Antibody Fv variants against the HARP domain of Drosophila SMARCAL1

The target was the HARP domain of SWI/SNF-related matrix-associated actin-dependent regulator of chromatin subfamily A-like protein 1 from Drosophila melanogaster.

Target sequence: PVAVLLGNSITCNLYLISTHRFAAQTSGYHEQLVTVFKNMPTKCYDGQTRIWSFDLSDYQSLKTHAADLKPYVHMNGIP

Starting Fv, with heavy and light chains each numbered sequentially: VH: QVQLVQSGAEVKKPGASVKVSCKASGYTFTDYDMNWVRQATGQGLEWMGWMDPENGMLGYAQKFQGRVTMTRNTSISTAYMELSSLRSEDTAVYYCARDEIIGELPGPGFMGVWGQGTTVTVSS VL: QSVLTQPPSVSAAPGQKVTISCSGSSSNIGNNSVYWYQQLPGTAPKLLIYSNSKRASGIPDRFSGSKSGTSATLGITGLQTGDEADYYCGTPDIYLYEEMVFGGGTKLTVL

Computed backbone of the complex, before any changes:
Amino acid sequence: PVAVLLGNSITCNLYLISTHRFAAQTSGYHEQLVTVFKNMPTKCYDGQTRIWSFDLSDYQSLKTHAADLKPYVHMNGIP
Amino acid sequence: QVQLVQSGAEVKKPGASVKVSCKASGYTFTDYDMNWVRQATGQGLEWMGWMDPENGMLGYAQKFQGRVTMTRNTSISTAYMELSSLRSEDTAVYYCARDEIIGELPGPGFMGVWGQGTTVTVSS
Amino acid sequence: QSVLTQPPSVSAAPGQKVTISCSGSSSNIGNNSVYWYQQLPGTAPKLLIYSNSKRASGIPDRFSGSKSGTSATLGITGLQTGDEADYYCGTPDIYLYEEMVFGGGTKLTVL
Repeated sequence: PVAVLLGNSITCNLYLISTHRFAAQTSGYHEQLVTVFKNMPTKCYDGQTRIWSFDLSDYQSLKTHAADLKPYVHMNGIP
Repeated sequence: QVQLVQSGAEVKKPGASVKVSCKASGYTFTDYDMNWVRQATGQGLEWMGWMDPENGMLGYAQKFQGRVTMTRNTSISTAYMELSSLRSEDTAVYYCARDEIIGELPGPGFMGVWGQGTTVTVSS
Repeated sequence: QSVLTQPPSVSAAPGQKVTISCSGSSSNIGNNSVYWYQQLPGTAPKLLIYSNSKRASGIPDRFSGSKSGTSATLGITGLQTGDEADYYCGTPDIYLYEEMVFGGGTKLTVL
């Protein structure tokens, strides 16, 4: 059913947190997205806030690997 | 021979804390995430959280947030799980379990190597 | 209250086939990999199936897994008395931010 498919996507909003780092705010847990995050060399995770962060050196690699997760993950890049 | 060996059984009173150890051998300890899972007597499995032993990065299941602390000592390849403010319903067997594959597949839930379990009994 | 629903018990005779169901939702089974674990009496759980249908190393092909919609099924053919165990499904959950939520377990009796 269409409603089931649409109700299961998550959003992942990327935003700068400093001149050299960005964070990912997600609306839920997605197994393959977390796998992408855990494979980034500069990964950092705060279990209290559930926010992943990375050096900008990982930005293009992260976006490239996450692109294959559509339509289950809708990624919004840094504005 | 990949192996996880846990500390011995514990008996605790309500309100106390328990710290269970899990010593790894036969592989590079810091290359794989460690999970903790518990099972109350006659009950099902309950995932408690994960920890990356290389850097201490971790995530706890919501139910245990605030009471559980997962740590490690990489020099002796040992992971620890500490549960505080114990109640009788925390009586369970506690397991450490290693993620089998870091990276692309199959994902974080692939727990293929388990410790033998540590029985924690909470009684007054 | 487990997030995933399994029958509490199933039974069948040696040599027969049994299936064990695991019902969840779109936030877990519907969009995530399903795992199955066997727990023999007095032992730690053992991974049987990962990625919905792939057998872990050393698991005989009479164990199979499948997934349809928000439900998963473990199949066991050629039942042996040594298969008597508890069986758990597990999968991540999007909403709960849980890497693994387990079903309540199914006790298999071989009679």

All structures and binding outcomes reported here came from computation rather than experiment.

(1) Predicted engagement of the target by the light p.Asn31Ser mutant intensified. In CDR-L1, the asparagine had rested against target Asn8, whereas the shorter serine hydrogen-bonded to that residue's backbone. A small hydroxyl may have suited this target loop, although heavy Leu105 and light Glu98 also gained packing elsewhere. The mutant became the baseline.

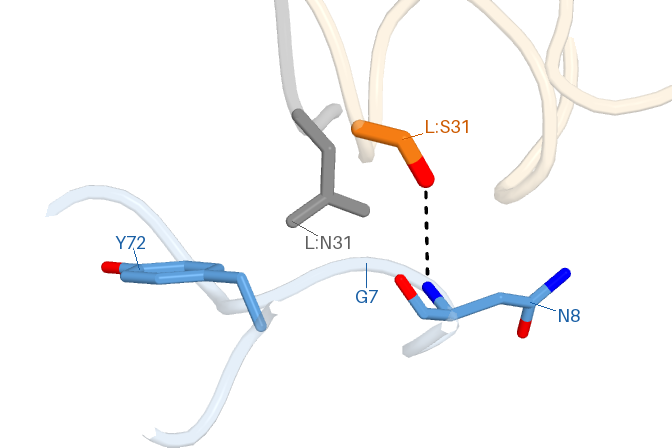
Light p.Asn31Ser with target Gly7, Asn8 and Tyr72, showing the old side chain in gray, the new one in orange and target residues in blue. The close-ups each come from a single predicted structure, whose polar contacts are dashed; some don't hold up in repeat predictions, and the text doesn't count them.

(2) By the model's reckoning, the heavy p.Leu58Trp mutant was about as good a binder as the baseline. The CDR-H2 leucine had only grazed target Tyr45 and Gly47, and the larger indole packed against Gly47. Hydrogen bonds gained by heavy Gln62 and Gln65 may have been offset by those lost between light Ser33 and target Glu31. The edit was not kept.

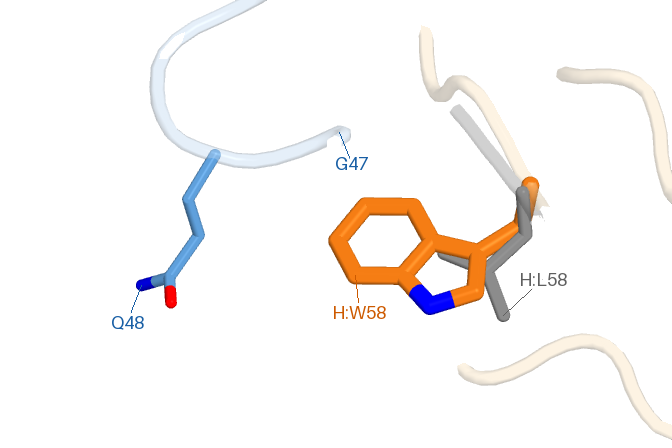
Heavy p.Leu58Trp with target Gly47 and Gln48.

(3) Computed affinity following heavy p.Trp50Tyr + light p.Tyr97Met turned out far lower. Heavy Trp50 in CDR-H2 had packed against target Lys38 and Tyr45, and light Tyr97 in CDR-L3 against target Gly28, Tyr29 and Arg50. The mutant could not be placed reliably on the target. Reduced aromatic surface was a plausible cause, but the effects of the two edits could not be separated, and both were dropped.

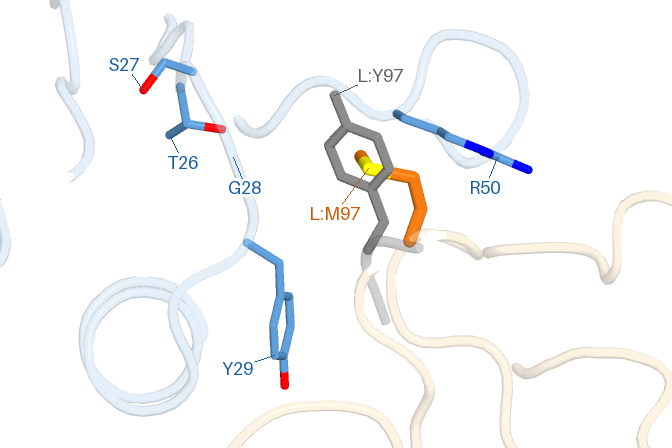
Light p.Tyr97Met with target Thr26, Ser27, Gly28, Tyr29 and Arg50.

(4) With light p.Glu98Phe, predicted binding weakened sharply. The CDR-L3 glutamate had both packed against target Tyr45 and hydrogen-bonded to it. Phenylalanine added bulk and could not supply that side-chain bond, which may explain the loss, though no dependable complex was obtained to show it. The glutamate stayed.

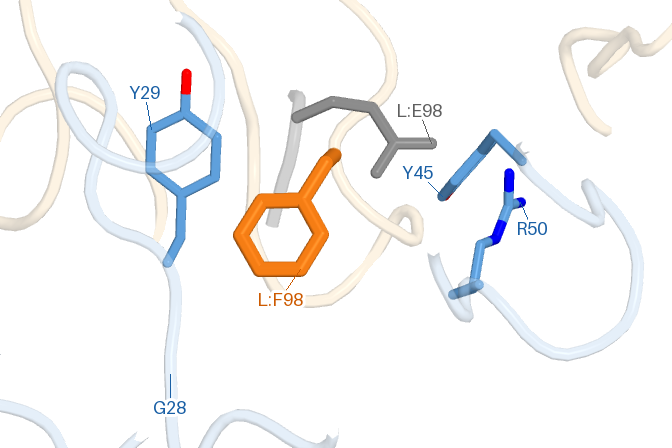
Light p.Glu98Phe with target Gly28, Tyr29, Tyr45 and Arg50.

(5) Given light p.Ser31Asn + light p.Ile94Gln, the mutant was expected to roughly equal the baseline in binding. The restored asparagine lacked serine's bond to the backbone of target Asn8. In CDR-L3, glutamine gave up isoleucine's packing against target Asn8 but preserved that against Ile10 and Gly28, along with the main-chain bond to Tyr29. These surviving contacts may have sufficed. Neither edit was kept.

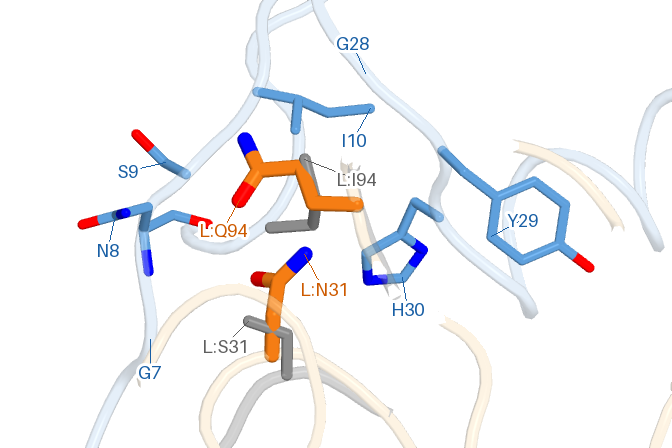
Light p.Ser31Asn + light p.Ile94Gln with target residues including Asn8, Ile10, Gly28 and Tyr29.

(6) There was reason to expect that heavy p.Met57Asp made binding stronger. The CDR-H2 methionine had lain across target Lys43, Cys44, Tyr45 and Trp52. Aspartate still packed against Cys44 and Tyr45 and added a hydrogen bond to the Tyr45 backbone, suggesting that a short acceptor suited this strand. Heavy Trp50 also reached target Trp52, while heavy Asp52 and Asp99 formed salt bridges with target Lys43 and Lys38, respectively. The edit was carried forward.

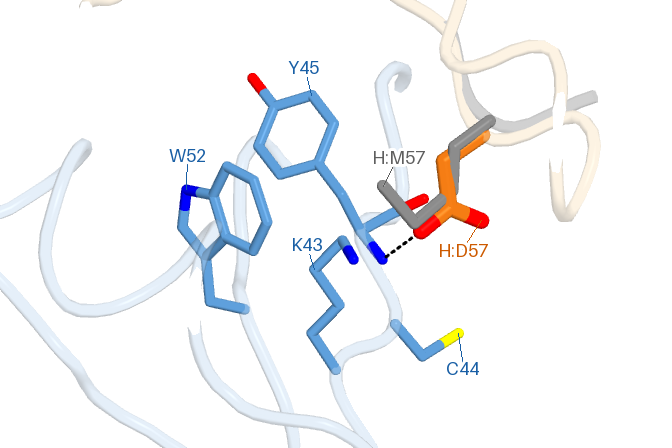
Heavy p.Met57Asp with target Lys43, Cys44, Tyr45 and Trp52.

(7) Modelled engagement by the heavy p.Glu104Gly + heavy p.Gly109His mutant intensified. Within CDR-H3, position 104 made no stable target contact before or after, and position 109 went from none to a glancing approach to target Tyr29. Heavy Asp99 lost its salt bridge, and light Ile94 its packing against target Gly28. The contacts did not explain the gain, and neither edit could be credited alone. Both entered the baseline.

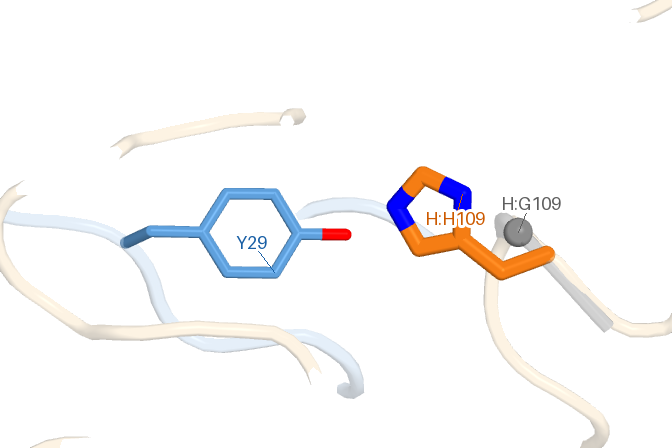
Heavy p.Gly109His with target Tyr29.

(8) By the model's reckoning, the heavy p.Leu58Ile mutant was a far weaker binder than the baseline. Both side chains made only marginal contact, yet the Fv shifted on the target. Heavy Asp33 lost its salt bridge to target Lys38, and heavy Trp50 left target Lys38 and Trp52. New CDR-H3 contacts apparently did not compensate. Why so conservative an edit moved the Fv was unclear, and it was discarded.

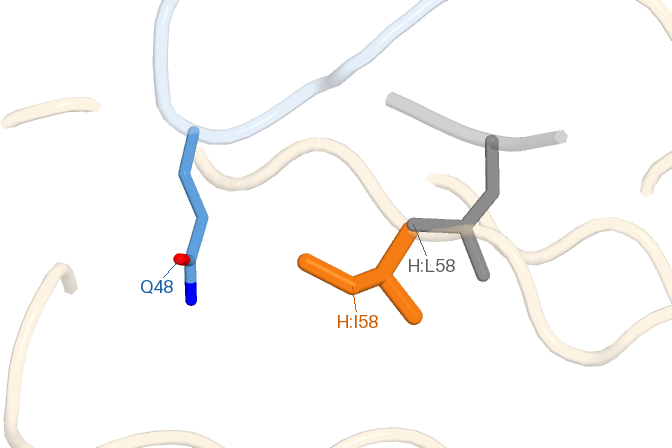
Heavy p.Leu58Ile with target Gln48.

(9) Predicted affinity following heavy p.Gly107Ile turned out higher. The CDR-H3 glycine had scarcely reached target Thr35, whereas isoleucine packed against Glu31 on the same helix, probably filling space that glycine left open. Heavy Pro106 also met target Lys38, and light Ile94 regained target Gly28. This mutant became the baseline.

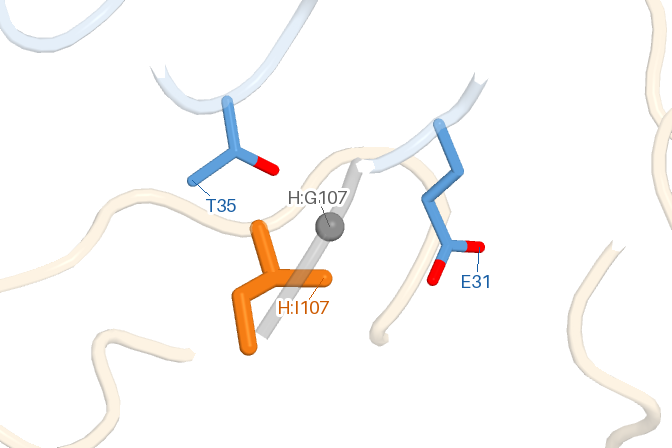
Heavy p.Gly107Ile with target Glu31 and Thr35.

(10) With heavy p.Ile107Thr, modelled binding weakened. The smaller, more polar threonine only brushed target Glu31 and Thr35, giving up isoleucine's packing. Heavy Pro106, heavy Pro108 and light Ser33 also lost contacts along that helix, despite gains elsewhere. Together with the glycine comparison, this suggested that the position benefited from nonpolar bulk. Isoleucine was retained.

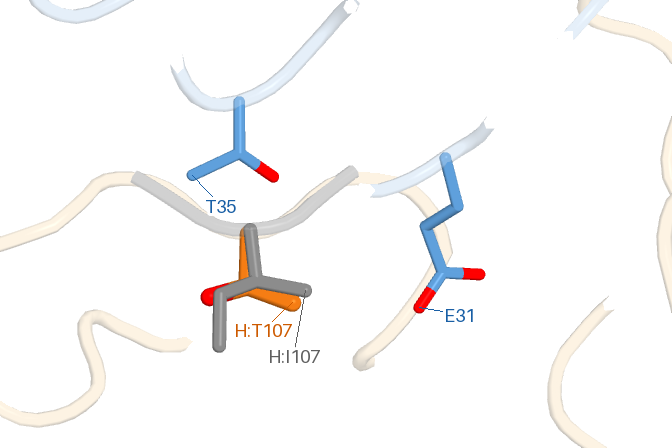
Heavy p.Ile107Thr with target Glu31 and Thr35.

(11) Given heavy p.Trp50Ala, the mutant was expected to fall far short of the baseline in binding. The indole had spanned target Lys38, Tyr45 and Trp52, a surface that a methyl group could hardly cover, and no reliable bound arrangement emerged without it. This single edit pointed to the tryptophan as an anchor, and the baseline was unchanged.

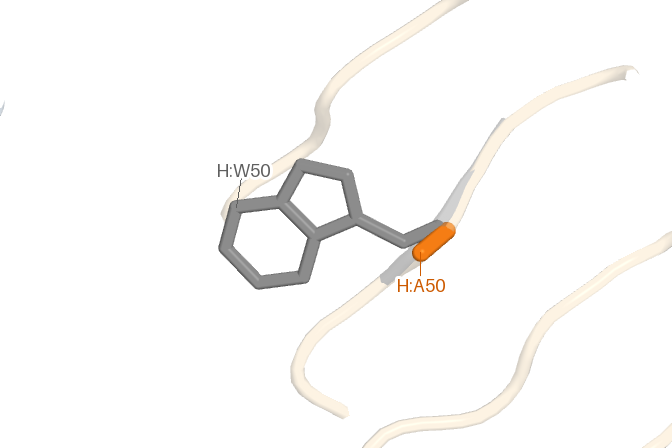
Heavy p.Trp50Ala, with the old binder overlaid on the new pose and no target residue near enough to draw.

(12) There was reason to expect that heavy p.Leu58Ser made binding neither appreciably stronger nor weaker. Serine, like leucine, merely skirted target Tyr45 and Gly47, so shortening the side chain probably cost little. Heavy Gln62 and Gln65 gained hydrogen bonds, while heavy Asp57 and light Ile94 lost some packing. The edit was not adopted.

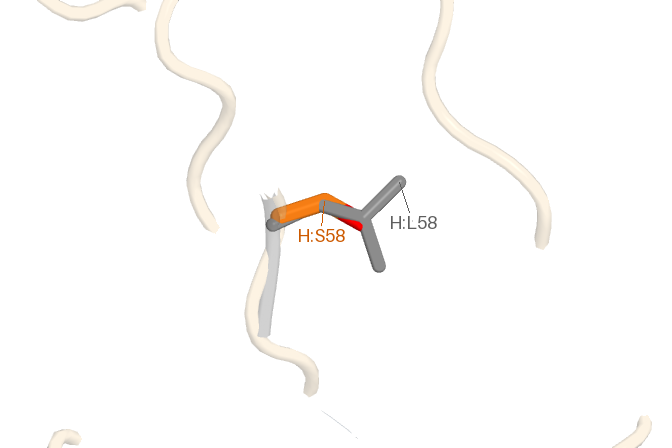
Heavy p.Leu58Ser, with no target residue near enough to draw.

(13) Predicted engagement by the heavy p.Pro108Lys mutant waned greatly. The CDR-H3 proline had nestled against target Glu31, Val34 and Thr35, of which lysine kept only Val34. Heavy Trp50 also lost target Lys38 and Trp52. The compact ring may have both fitted the helix and shaped the loop, roles poorly served by a flexible cation near target Lys38. Proline stayed.

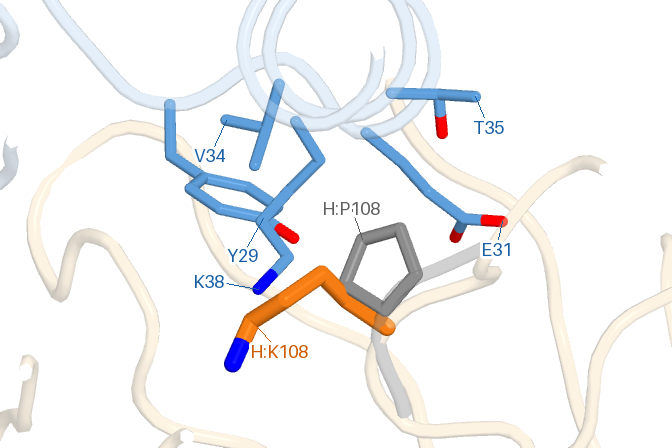
Heavy p.Pro108Lys with target Tyr29, Glu31, Val34, Thr35 and Lys38.

(14) By the model's reckoning, the heavy p.Trp50Tyr + light p.Asn32Val mutant was a much weaker binder than the baseline. The edits replaced the indole lying against target Lys38, Tyr45 and Trp52 and the CDR-L1 amide bonded to the backbone of target Glu31. The resulting complex was too uncertain to interpret. Mutants 3 and 11 made loss of tryptophan a likely contributor, but neither edit was tested alone. Both were dropped.

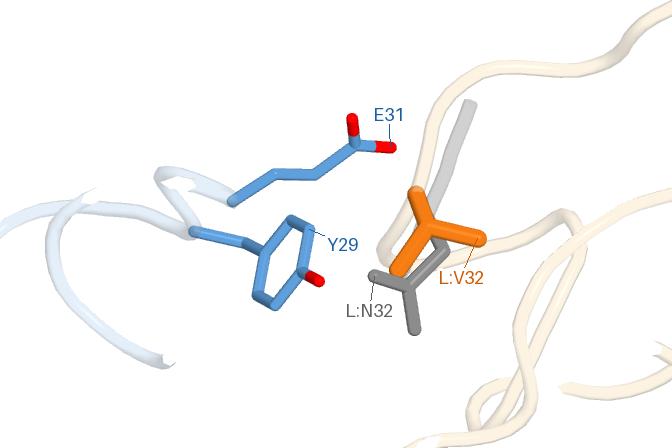
Light p.Asn32Val with target Tyr29 and Glu31, the old binder overlaid on the new pose.

(15) Computed affinity following heavy p.Pro106Leu turned out higher. The CDR-H3 proline had packed against target Lys38 and Asn39, whereas leucine hydrogen-bonded to Asn39 through its own backbone. Removing the ring freed an amide and relaxed the main chain, either of which may have enabled the bond. Heavy Leu105 gained target Asn39, and heavy Pro108 traded target Glu31 for Lys38. The edit was carried forward.

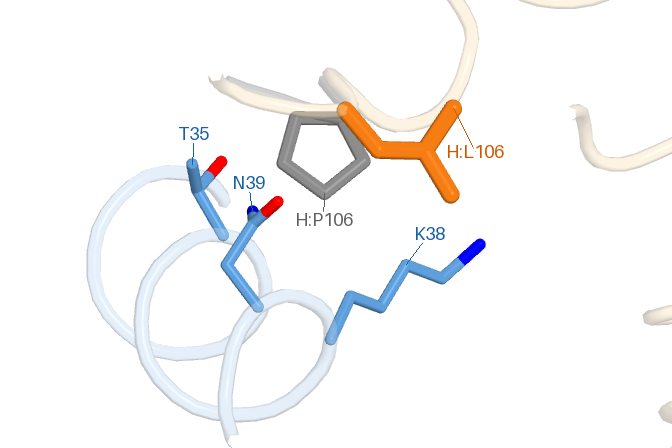
Heavy p.Pro106Leu with target Thr35, Lys38 and Asn39.

(16) With heavy p.Leu58Thr, predicted binding held about steady. Threonine remained on the fringe of target Tyr45 and Gly47, as leucine had, with mixed gains and losses elsewhere. Because threonine is also beta-branched, branching alone could not account for the isoleucine result in mutant 8. The baseline kept leucine.

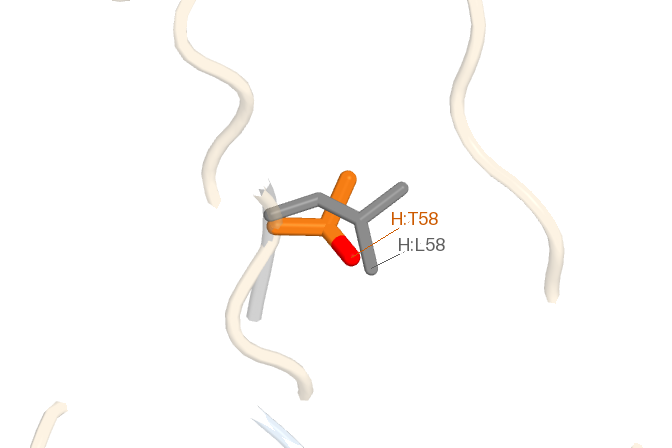
Heavy p.Leu58Thr, with no target residue near enough to draw.

(17) Given light p.Ile94Asp, the mutant was expected to fall short of the baseline in binding. The main-chain bond to target Tyr29 survived, but packing against target Asn8 and Ile10 disappeared, and light Asn32 and Tyr35 lost their bonds to target Glu31. Since glutamine had been tolerated in mutant 5, aspartate's shortness or charge seemed a likelier cause than polarity itself. The edit was discarded.

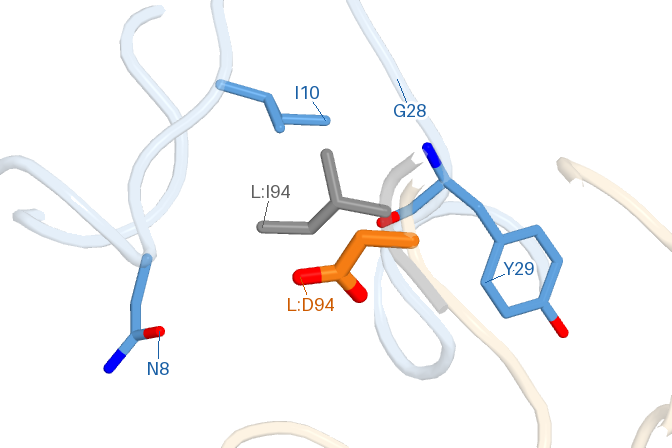
Light p.Ile94Asp with target Asn8, Ile10, Gly28 and Tyr29.

(18) There was reason to expect that heavy p.Leu106Asn left binding essentially unchanged. Asparagine preserved leucine's backbone bond to target Asn39, supporting the inference that the main chain mattered more here than hydrophobicity. Heavy Asp52 lost its salt bridge to target Lys43, while light Glu99 gained one to target Arg50. Leucine was retained.

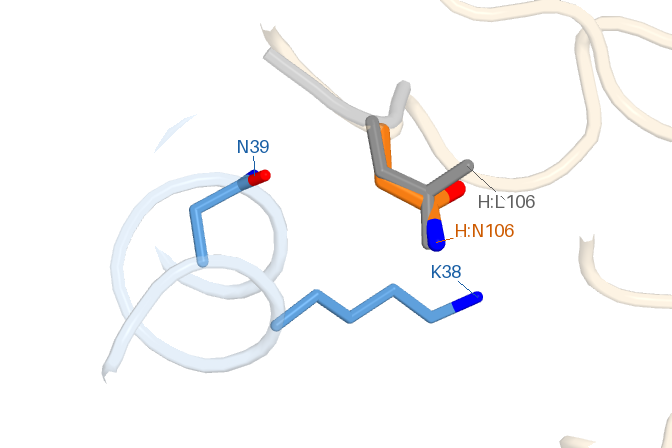
Heavy p.Leu106Asn with target Lys38 and Asn39.

(19) Modelled engagement by the light p.Ser31Asn mutant persisted largely unchanged. Serine had hydrogen-bonded to target Asn8, and asparagine now did so too while packing against it. The advantage of serine in mutant 1 therefore appeared to depend on the surrounding design. The edit was not kept.

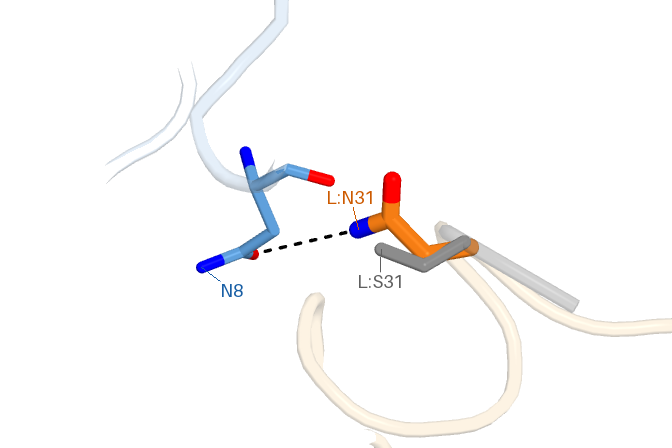
Light p.Ser31Asn with target Asn8.

The best design was mutant 15, which was predicted to bind far better than the starting Fv through a confidently modelled interface. It carried light p.Asn31Ser + heavy p.Met57Asp + heavy p.Glu104Gly + heavy p.Pro106Leu + heavy p.Gly107Ile + heavy p.Gly109His.

Final sequence: VH: QVQLVQSGAEVKKPGASVKVSCKASGYTFTDYDMNWVRQATGQGLEWMGWMDPENGDLGYAQKFQGRVTMTRNTSISTAYMELSSLRSEDTAVYYCARDEIIGGLLIPHFMGVWGQGTTVTVSS VL: QSVLTQPPSVSAAPGQKVTISCSGSSSNIGSNSVYWYQQLPGTAPKLLIYSNSKRASGIPDRFSGSKSGTSATLGITGLQTGDEADYYCGTPDIYLYEEMVFGGGTKLTVL

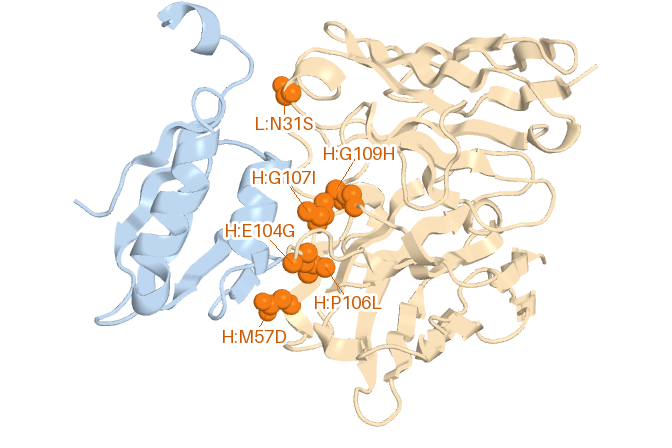
The whole final complex, with the target in pale blue, the binder in pale orange and side chains that differ from the start as orange spheres.

On the heavy chain, the predictions favored a tryptophan at position 50 against target Lys38, Tyr45 and Trp52, surrounded by aspartates: at 33 and 52 pairing with target Lys38 and Lys43, and at 57 bonding to the backbone of target Tyr45. Along the target helix, they favored nonpolar bulk at heavy 107, proline at heavy 108, and a residue at heavy 106 whose backbone could bond to target Asn39, whether leucine or asparagine.

On the light chain, the favored design had glutamate at 98 against target Tyr45, an uncharged side chain at 94 long enough to reach target Ile10, and hydrogen-bonding residues at 32, 33 and 35 around target Glu31. Light 31 ultimately accepted serine or asparagine beside target Asn8. The predictions argued against replacing heavy Trp50, and against threonine or glycine at heavy 107, lysine at heavy 108, aspartate at light 94 and phenylalanine at light 98. The peripheral heavy 58 offered no predicted gain from any replacement tried, and isoleucine there was strongly disfavored.